Designing a nanobody against a cyanobacterial helix-turn-helix protein

A small helical protein poses an awkward chemical problem. Its surface mixes charged, polar and nonpolar groups along short helices and the loops between them, and a binder must compensate for the water it strips from any polar group it covers. The target here is a helix-turn-helix domain protein from Cyanophyceae, possibly one domain of a longer chain, and the binder is a nanobody.

Target sequence: MTEGEKREPLTPMSLRKRVGLTQRKVAQELDIRSQTVGDWEKGGVPHLTPSKMKRLCEIYQCSLDDLIEAFEMRNSAHTS

Starting nanobody: EVQLVESGGGLVQPGGSLTLSCAASGFTFSSRGMAWYRQAPGKKRELVAGIIGETLTGYMDSVKGRFTISRDNAKNSVYLQMNSLRAEDTAVYYCATIGRRSYSNDNVWGQGTLVTVSS

Predicted structure:
């Protein structure tokens, strides 16, 4: 029996799933294609205007620092 | 001091309905995302539904179409309408704030309300 819950990595997918939203729902809120949200979760970096970046923080209920960590520091991909 | 108090749990037959309520205090309610989680005996706590703002909602797959999350910012309350209940929905249900990080003190939890679905 595990003594505690392991911390989930902060990734674009984990940010989205933490708030219970689908890729489609996120894309609709940002007025972008669902494929773009999918690409973010496969390693893509967002190319959003500042207002849309602020909106993404609101949608994911996170800070900009959280977004930077999730999108730019997830690159321990060398391990898988 | 942030407090969340769940209510509305009880015993219900399969196919029945139940409405859970959560009263919130001690923070700016309208600016925080809110969620319902549940934990069945021997299982990990899981996200059931979330609401950001007034209308942006999301659900786990197994409850889509059966559960509806809503909030009333004037009453500092969040609700979970549960319809077409099944035995696998039996769990303690928790109201929570959505935190910026899953491991920080940003998540505040209530004491939970027990929902039992049994014939």
């Amino acid at each position: 029996m595990t003594e505690g819950e392991k911390r989930e990595p902060l990734t674009p997918m984990s940010l989205r799933k933490r708030v219970g939203l689908t890729q489609r729902k996120v894309a609709q809120e940002l007025d972008i294609r669902s494929q773009t949200v999918g690409d973010w979760e496969k390693g893509g970096v967002p190319h959003l205007t500042p207002s849309k970046m602020k909106r993404l923080c609101e949608i994911y209920q996170c800070s900009l620092d959280d977004l930077i960590e999730a999108f730019e520091m997830r690159n321990s991909a060398h391990t898988s | 001091e942030v407090q969340l108090v769940e209510s509305g749990g009880g015993l219900v037959q399969p196919g029945g309905s139940l409405t859970l309520s959560c009263a919130a205090s001690g923070f700016t309610f309208s600016s925080r995302g809110m969620a319902w989680y549940r934990q069945a005996p021997g299982k990990k706590r899981e996200l059931v539904a979330g609401i950001i703002g007034e209308t942006l909602t999301g659900y786990m797959d197994s409850v889509k179409g059966r559960f509806t999350i809503s909030r009333d910012n004037a009453k500092n309350s969040v609700y979970l309408q549960m319809n077409s209940l099944r035995a696998e929905d039996t769990a303690v249900y928790y109201c929570a704030t959505i935190g910026r990080r899953s491991y920080s003190n940003d998540n505040v939890w209530g004491q939970g309300t027990l929902v039992t679905v049994s014939s």

All structures and outcomes described here come from computation, and none has been measured at the bench. Residues are numbered sequentially along each chain, without an antibody numbering scheme. Every change is to the nanobody, in its binding loops CDR1, CDR2 and CDR3, and each trial builds on the running best.

Trial 1. The changes are p.Gly58Met in CDR2 and p.Arg100Lys in CDR3. The starting design has no reliable placement on the target, so its residues have no assignable contacts. Predicted affinity is lower, and the start remains the running best. The variant adds a flexible nonpolar side chain and keeps a positive charge, but it cannot be placed reliably either, so contacts offer no explanation.

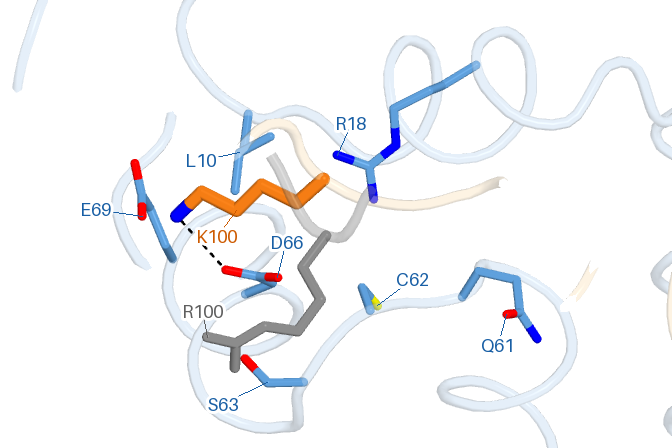
The p.Arg100Lys change, with the old side chain gray, the new one orange and target residues, including Leu10, Arg18 and Asp66, blue. Here and below, any dashes link polar atoms that lie close in one sampled model; the text goes by what most predictions agree on, which may be fewer bonds.

Trial 2. In CDR1, p.Gly33Ile adds a branched side chain, while p.Tyr103Arg trades a CDR3 aromatic ring for a positive charge. Neither old residue has a known partner. The pair lowers predicted affinity and is dropped. How the nanobody sits is still uncertain, and so is the cause.

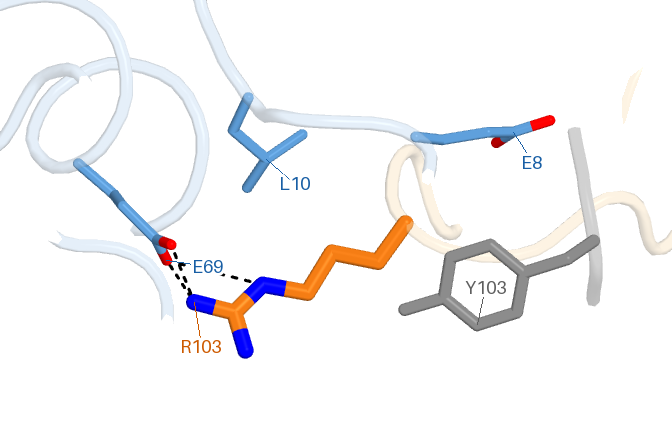
The p.Tyr103Arg change with target Glu8, Leu10 and Glu69, the old binder superimposed on the new pose.

Trial 3. Two glycines become aromatic through p.Gly33Tyr and p.Gly58Tyr, and p.Ile98Pro constrains the CDR3 backbone, all at positions with undefined contacts. Predicted affinity is lower, so the start stands. No dependable pose emerges to show whether bulk or stiffness is responsible.

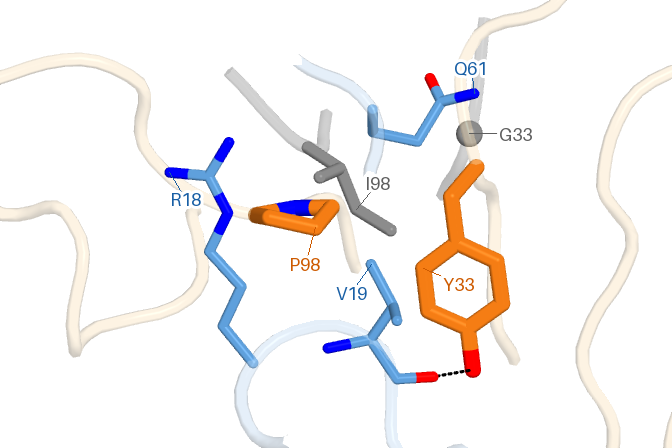
The p.Gly33Tyr and p.Ile98Pro changes with target Arg18, Val19 and Gln61.

Trial 4. Here p.Gly50Arg puts a long, charged side chain into CDR2, and p.Tyr103Thr puts a small polar one into CDR3. What the old residues touch is unknown. The result is lower predicted affinity, and neither change is kept. The placement remains too doubtful to interpret.

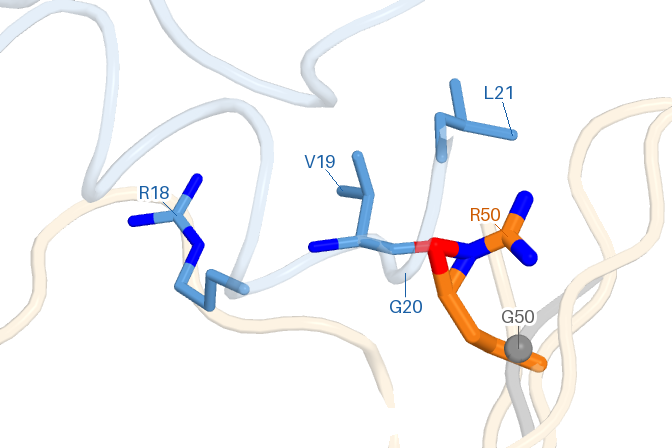
The p.Gly50Arg change with target Arg18, Val19, Gly20 and Leu21.

Trial 5. The changes p.Arg32Tyr in CDR1 and p.Arg100Ile in CDR3 remove two positive charges, alongside p.Ile98Pro. None of the old residues has established contacts. Predicted affinity is essentially unchanged, and the start stays the running best. Removing those charges in this combination does not yield a trustworthy pose.

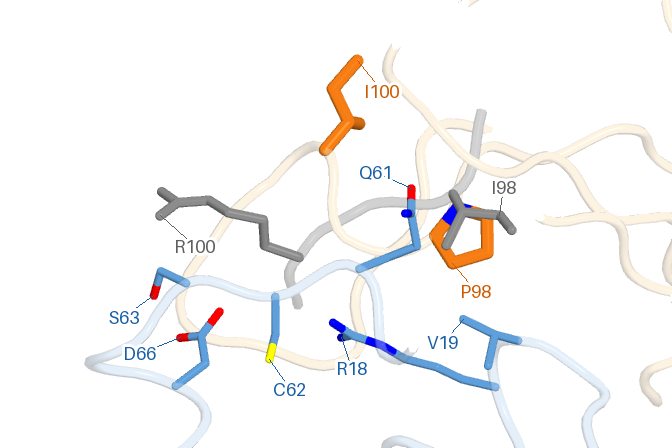
The p.Ile98Pro and p.Arg100Ile changes with target residues including Arg18, Gln61 and Asp66.

Trial 6. CDR2 receives p.Gly58Ser, and CDR3 receives p.Gly99Gln and p.Arg100Leu, again replacing residues without known partners. Predicted affinity is higher, making this the running best. A defined interface now appears. Binder Ser58 hydrogen-bonds to the backbone of target Val19 and rests against Gly20. Binder Gln99 and Leu100 make backbone hydrogen bonds to target Arg18, and Leu100 nestles among target Leu10, Arg18 and Asp66. Leucine plausibly suits the nonpolar parts of these neighbors while avoiding repulsion from Arg18, though no single change can take the credit.

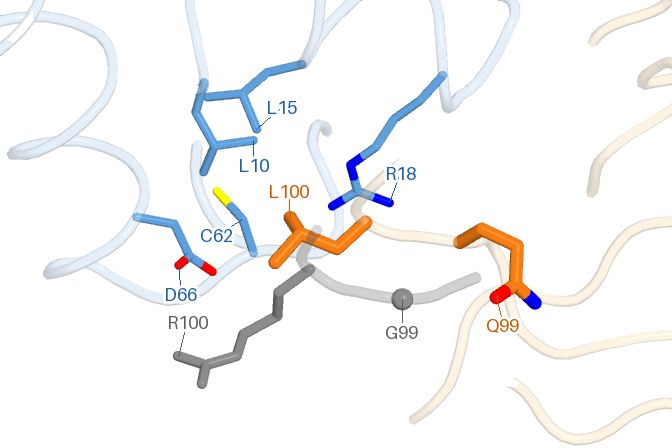
The p.Arg100Leu and p.Gly99Gln changes with target residues including Leu10, Arg18 and Asp66, the old binder superimposed on the new pose.

Trial 7. With p.Ser58Ile, a hydrocarbon replaces the serine that meets target Val19 and Gly20. With p.Arg101Ile, CDR3 gives up an arginine that forms a salt bridge to target Glu69 and lies against Leu10 and the like-charged Arg7. Predicted affinity is far lower, and both changes are discarded. The nanobody no longer has a reliable pose. Losing the hydrogen bond, losing the salt bridge or crowding position 58 could each contribute.

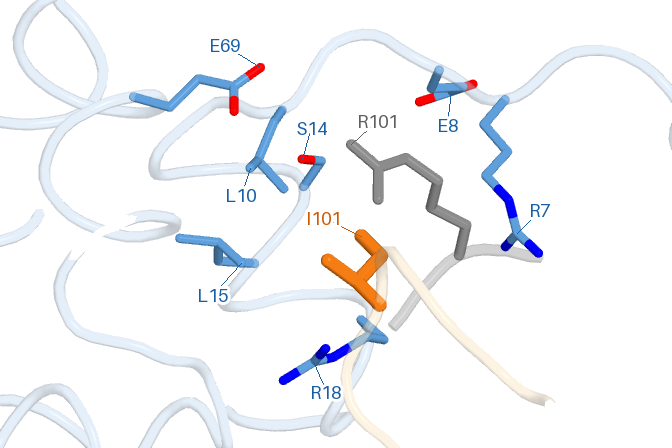
The p.Arg101Ile change with target residues including Arg7, Leu10 and Glu69.

Trial 8. Both p.Ile98Leu and p.Asp106Gln fall in CDR3. Binder Ile98 touches target Val19 and Gln61, whereas binder Asp106 has no lasting contact. Predicted affinity is far higher, and the pair joins the running best. Leu98 keeps the same neighbors and adds a backbone hydrogen bond to target Arg18, while Gln106 still lacks a steady partner. Binder Gln99 and Leu100 gain hydrogen bonds to the backbone of target Gln61, and binder Arg101 leaves target Arg7. Moving the side-chain branch away from the backbone may let the loop settle better, although removing the charge at 106 could also matter.

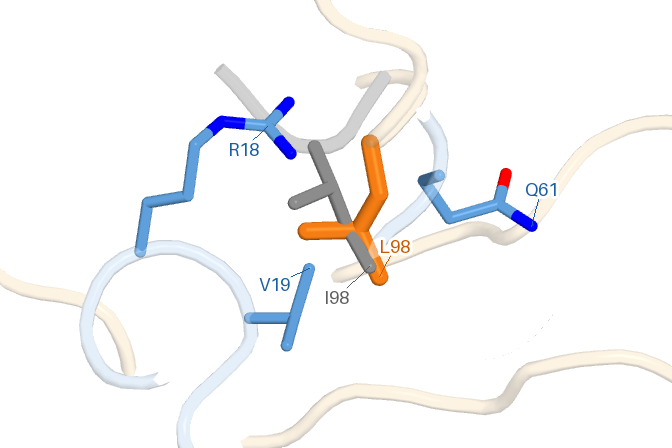
The p.Ile98Leu change with target Arg18, Val19 and Gln61.

Trial 9. The change p.Leu56Ile reshapes a CDR2 residue lying across target Leu21, Lys25, Glu29 and Ile59, and p.Leu98Arg puts a charge where leucine meets target Arg18, Val19 and Gln61. Predicted affinity comes out far lower, leaving the running best as it is. No credible pose remains. An arginine beside target Arg18 and the nonpolar Val19 is a plausible liability, but its effect cannot be separated from that of binder Ile56.

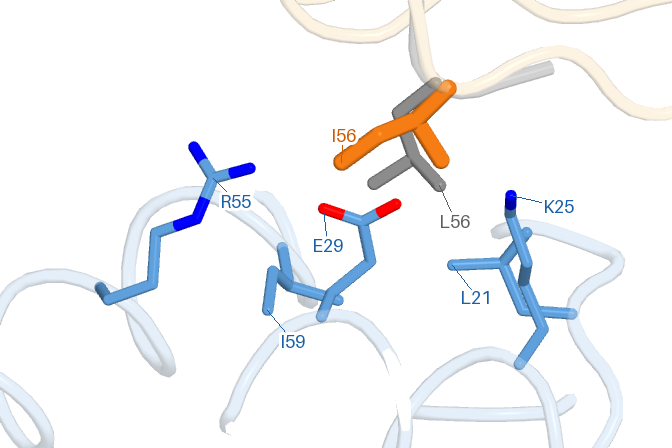
The p.Leu56Ile change with target Leu21, Lys25, Glu29, Arg55 and Ile59.

Trial 10. Two starting residues return through p.Ser58Gly and p.Leu98Ile. The serine contacts target Val19, Gly20 and Leu21, and the leucine contacts target Arg18, Val19 and Gln61. Predicted affinity is far lower, so neither reversion is kept. Gly58 only grazes its neighbors. Ile98 keeps its packing, but the backbone hydrogen bond to target Arg18 passes to binder Leu100. Binder Gln99 and Leu100 lose their bonds to target Gln61, and binder Arg101 approaches target Arg7 again. Since binder Gln106 is still present, it appears insufficient to hold the trial 8 arrangement alone.

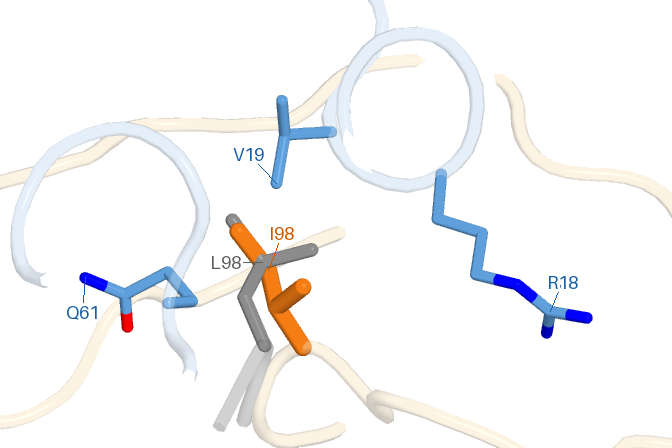
The p.Leu98Ile change with target Arg18, Val19 and Gln61.

Trial 11. This trial combines p.Leu56Ile, p.Ser58Ala and p.Arg101Asn. The leucine spans target Leu21, Lys25, Glu29 and Ile59, the serine bonds to target Val19, and the arginine now has no persistent partner. Predicted affinity is lower, and the set is dropped. Ile56 reaches only target Leu21 and Glu29, Ala58 touches target Gly20 without a hydrogen bond, and Asn101 finds no steady contact. Binder Leu47 also loses touch with target Val19. Thinner packing and the missing hydroxyl are likely costs.

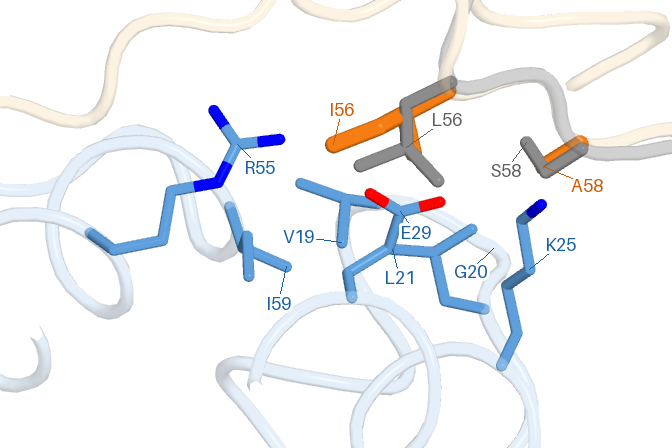
The p.Leu56Ile and p.Ser58Ala changes with target residues including Val19, Gly20, Leu21 and Glu29.

Trial 12. In CDR2, p.Ile52Ser shrinks a residue resting on target Val19 and Gln61. In CDR3, p.Gln99Thr and p.Leu100Trp replace residues bonded to the target Gln61 backbone, the leucine also fitting among target Leu10, Arg18, Cys62 and Asp66. The variant has far lower predicted affinity and is set aside. Its placement is uncertain. Tryptophan may be too large for the leucine's space, but either smaller replacement could also weaken the fit.

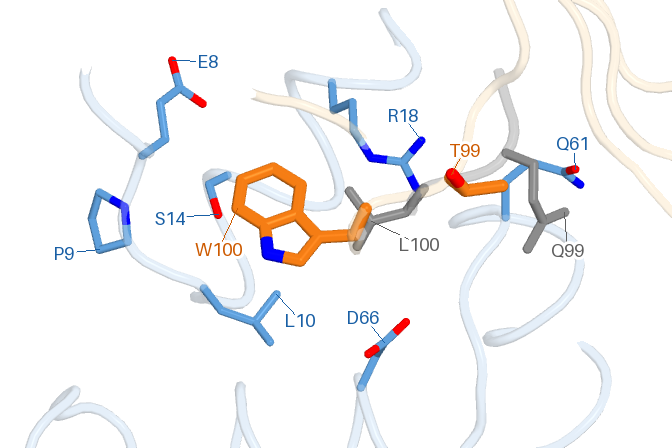
The p.Leu100Trp and p.Gln99Thr changes with target residues including Leu10, Arg18, Gln61 and Asp66.

Trial 13. Through p.Leu56Met, an unbranched chain replaces the leucine on target Leu21, Lys25, Glu29 and Ile59, and p.Leu98Trp enlarges the residue beside target Arg18, Val19 and Gln61. Predicted affinity is lower, so both leucines stay. Met56 retains only target Glu29 and Ile59. Trp98 lies against the leucine's former partners and hydrogen-bonds to the target Arg18 backbone, but the nanobody shifts, and its Gln99 and Leu100 lose their bonds to target Gln61. The large ring may gain local contact at its neighbors' expense.

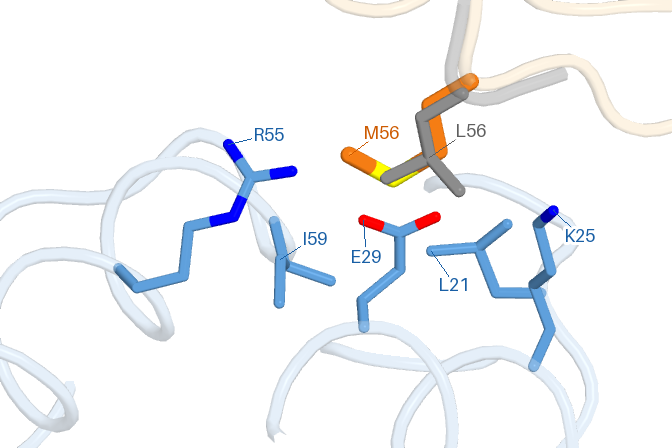
The p.Leu56Met change with target Leu21, Lys25, Glu29, Arg55 and Ile59.

Trial 14. CDR3 takes p.Gln99Trp and p.Ser102Arg. The glutamine hydrogen-bonds to the target Gln61 backbone, and the serine has no consistent contact. Predicted affinity is higher, and both changes enter the running best. Trp99 lies across target Gln61, Cys62 and Ser63, while Arg102 sits near the like-charged target Arg7. Broader packing by the ring probably outweighs the lost hydrogen bond, though the two changes are not tested separately.

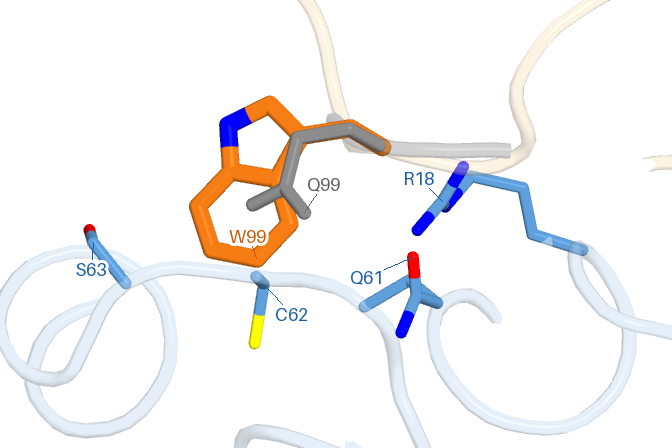
The p.Gln99Trp change with target Arg18, Gln61, Cys62 and Ser63.

Trial 15. The change p.Leu56Ile, at the patch of target Leu21, Lys25, Glu29 and Ile59, comes with p.Leu100Gly, which removes the side chain among target Leu10, Arg18, Cys62 and Asp66. Far lower predicted affinity follows, and the running best holds. Ile56 again reaches only target Leu21 and Glu29, and Gly100 merely brushes the surface. Lost packing at both sites, perhaps with a floppier CDR3, is the likely explanation.

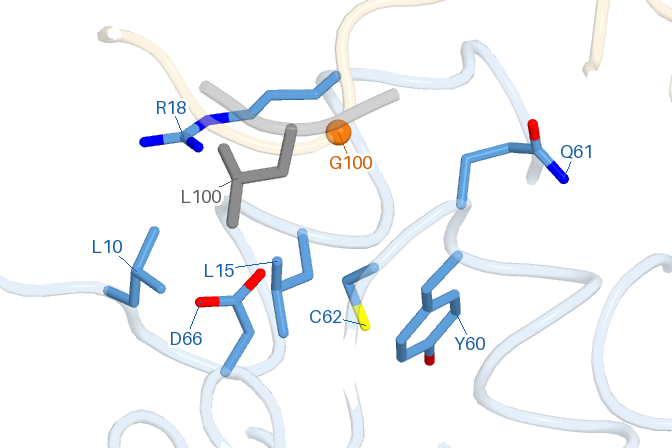
The p.Leu100Gly change with target residues including Leu10, Arg18, Cys62 and Asp66.

Trial 16. Here p.Leu98Ile alters the residue beside target Arg18, Val19 and Gln61, and p.Tyr103Leu removes a ring resting against target Arg7. Predicted affinity is far lower, and neither is adopted. Ile98 keeps the leucine's contacts, this time including the hydrogen bond. Leu103 has no stable partner, and binder Trp99 loses touch with target Ser63. The missing ring or a subtly altered loop may be responsible, but the contacts only partly explain so large a drop.

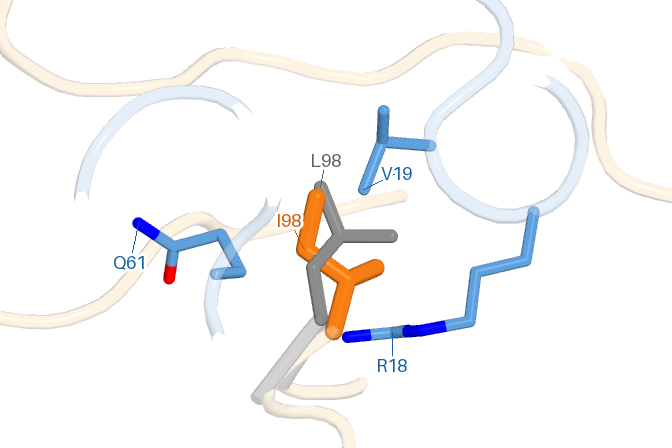
The p.Leu98Ile change with target Arg18, Val19 and Gln61.

The best design overall comes from trial 14, with far higher predicted affinity than the start and a confidently modelled interface. Relative to the start, it carries p.Gly58Ser, p.Ile98Leu, p.Gly99Trp, p.Arg100Leu, p.Ser102Arg and p.Asp106Gln.

Final nanobody: EVQLVESGGGLVQPGGSLTLSCAASGFTFSSRGMAWYRQAPGKKRELVAGIIGETLTSYMDSVKGRFTISRDNAKNSVYLQMNSLRAEDTAVYYCATLWLRRYSNQNVWGQGTLVTVSS

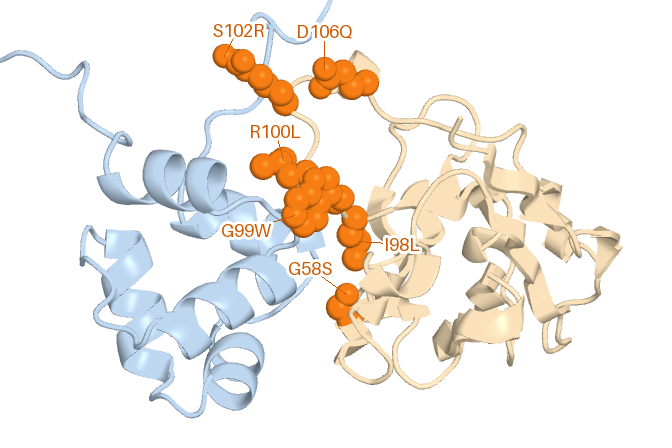
The whole final complex, with the target pale blue, the binder pale orange and side chains that differ from the start as orange spheres.

The predictions favor a nonpolar CDR3 segment secured by backbone hydrogen bonds. Binder Leu98 covers target Val19 and Gln61 and bonds to Arg18. Binder Trp99 spreads a broad ring over target Gln61 to Ser63. Binder Leu100 fits among target Leu10, Arg18, Cys62 and Asp66 while pairing with the Gln61 backbone. In CDR2, they favor leucine's reach at 56, across target Leu21, Lys25, Glu29 and Ile59, and a small hydroxyl side chain at 58 for the target Val19 backbone. Binder Gly33 and Ile52 add contacts with target Gln61, and the aromatic binder Tyr103 rests against target Arg7.

Because every trial combines changes, preferences at single positions remain inferences. With that caution, the predictions favor avoiding isoleucine or methionine at 56, loss of the serine at 58, isoleucine, arginine or tryptophan at 98, and the size extremes of glycine and tryptophan at 100. On this surface, a nonpolar side chain appears to help when its shape also preserves the nearby hydrogen bonds.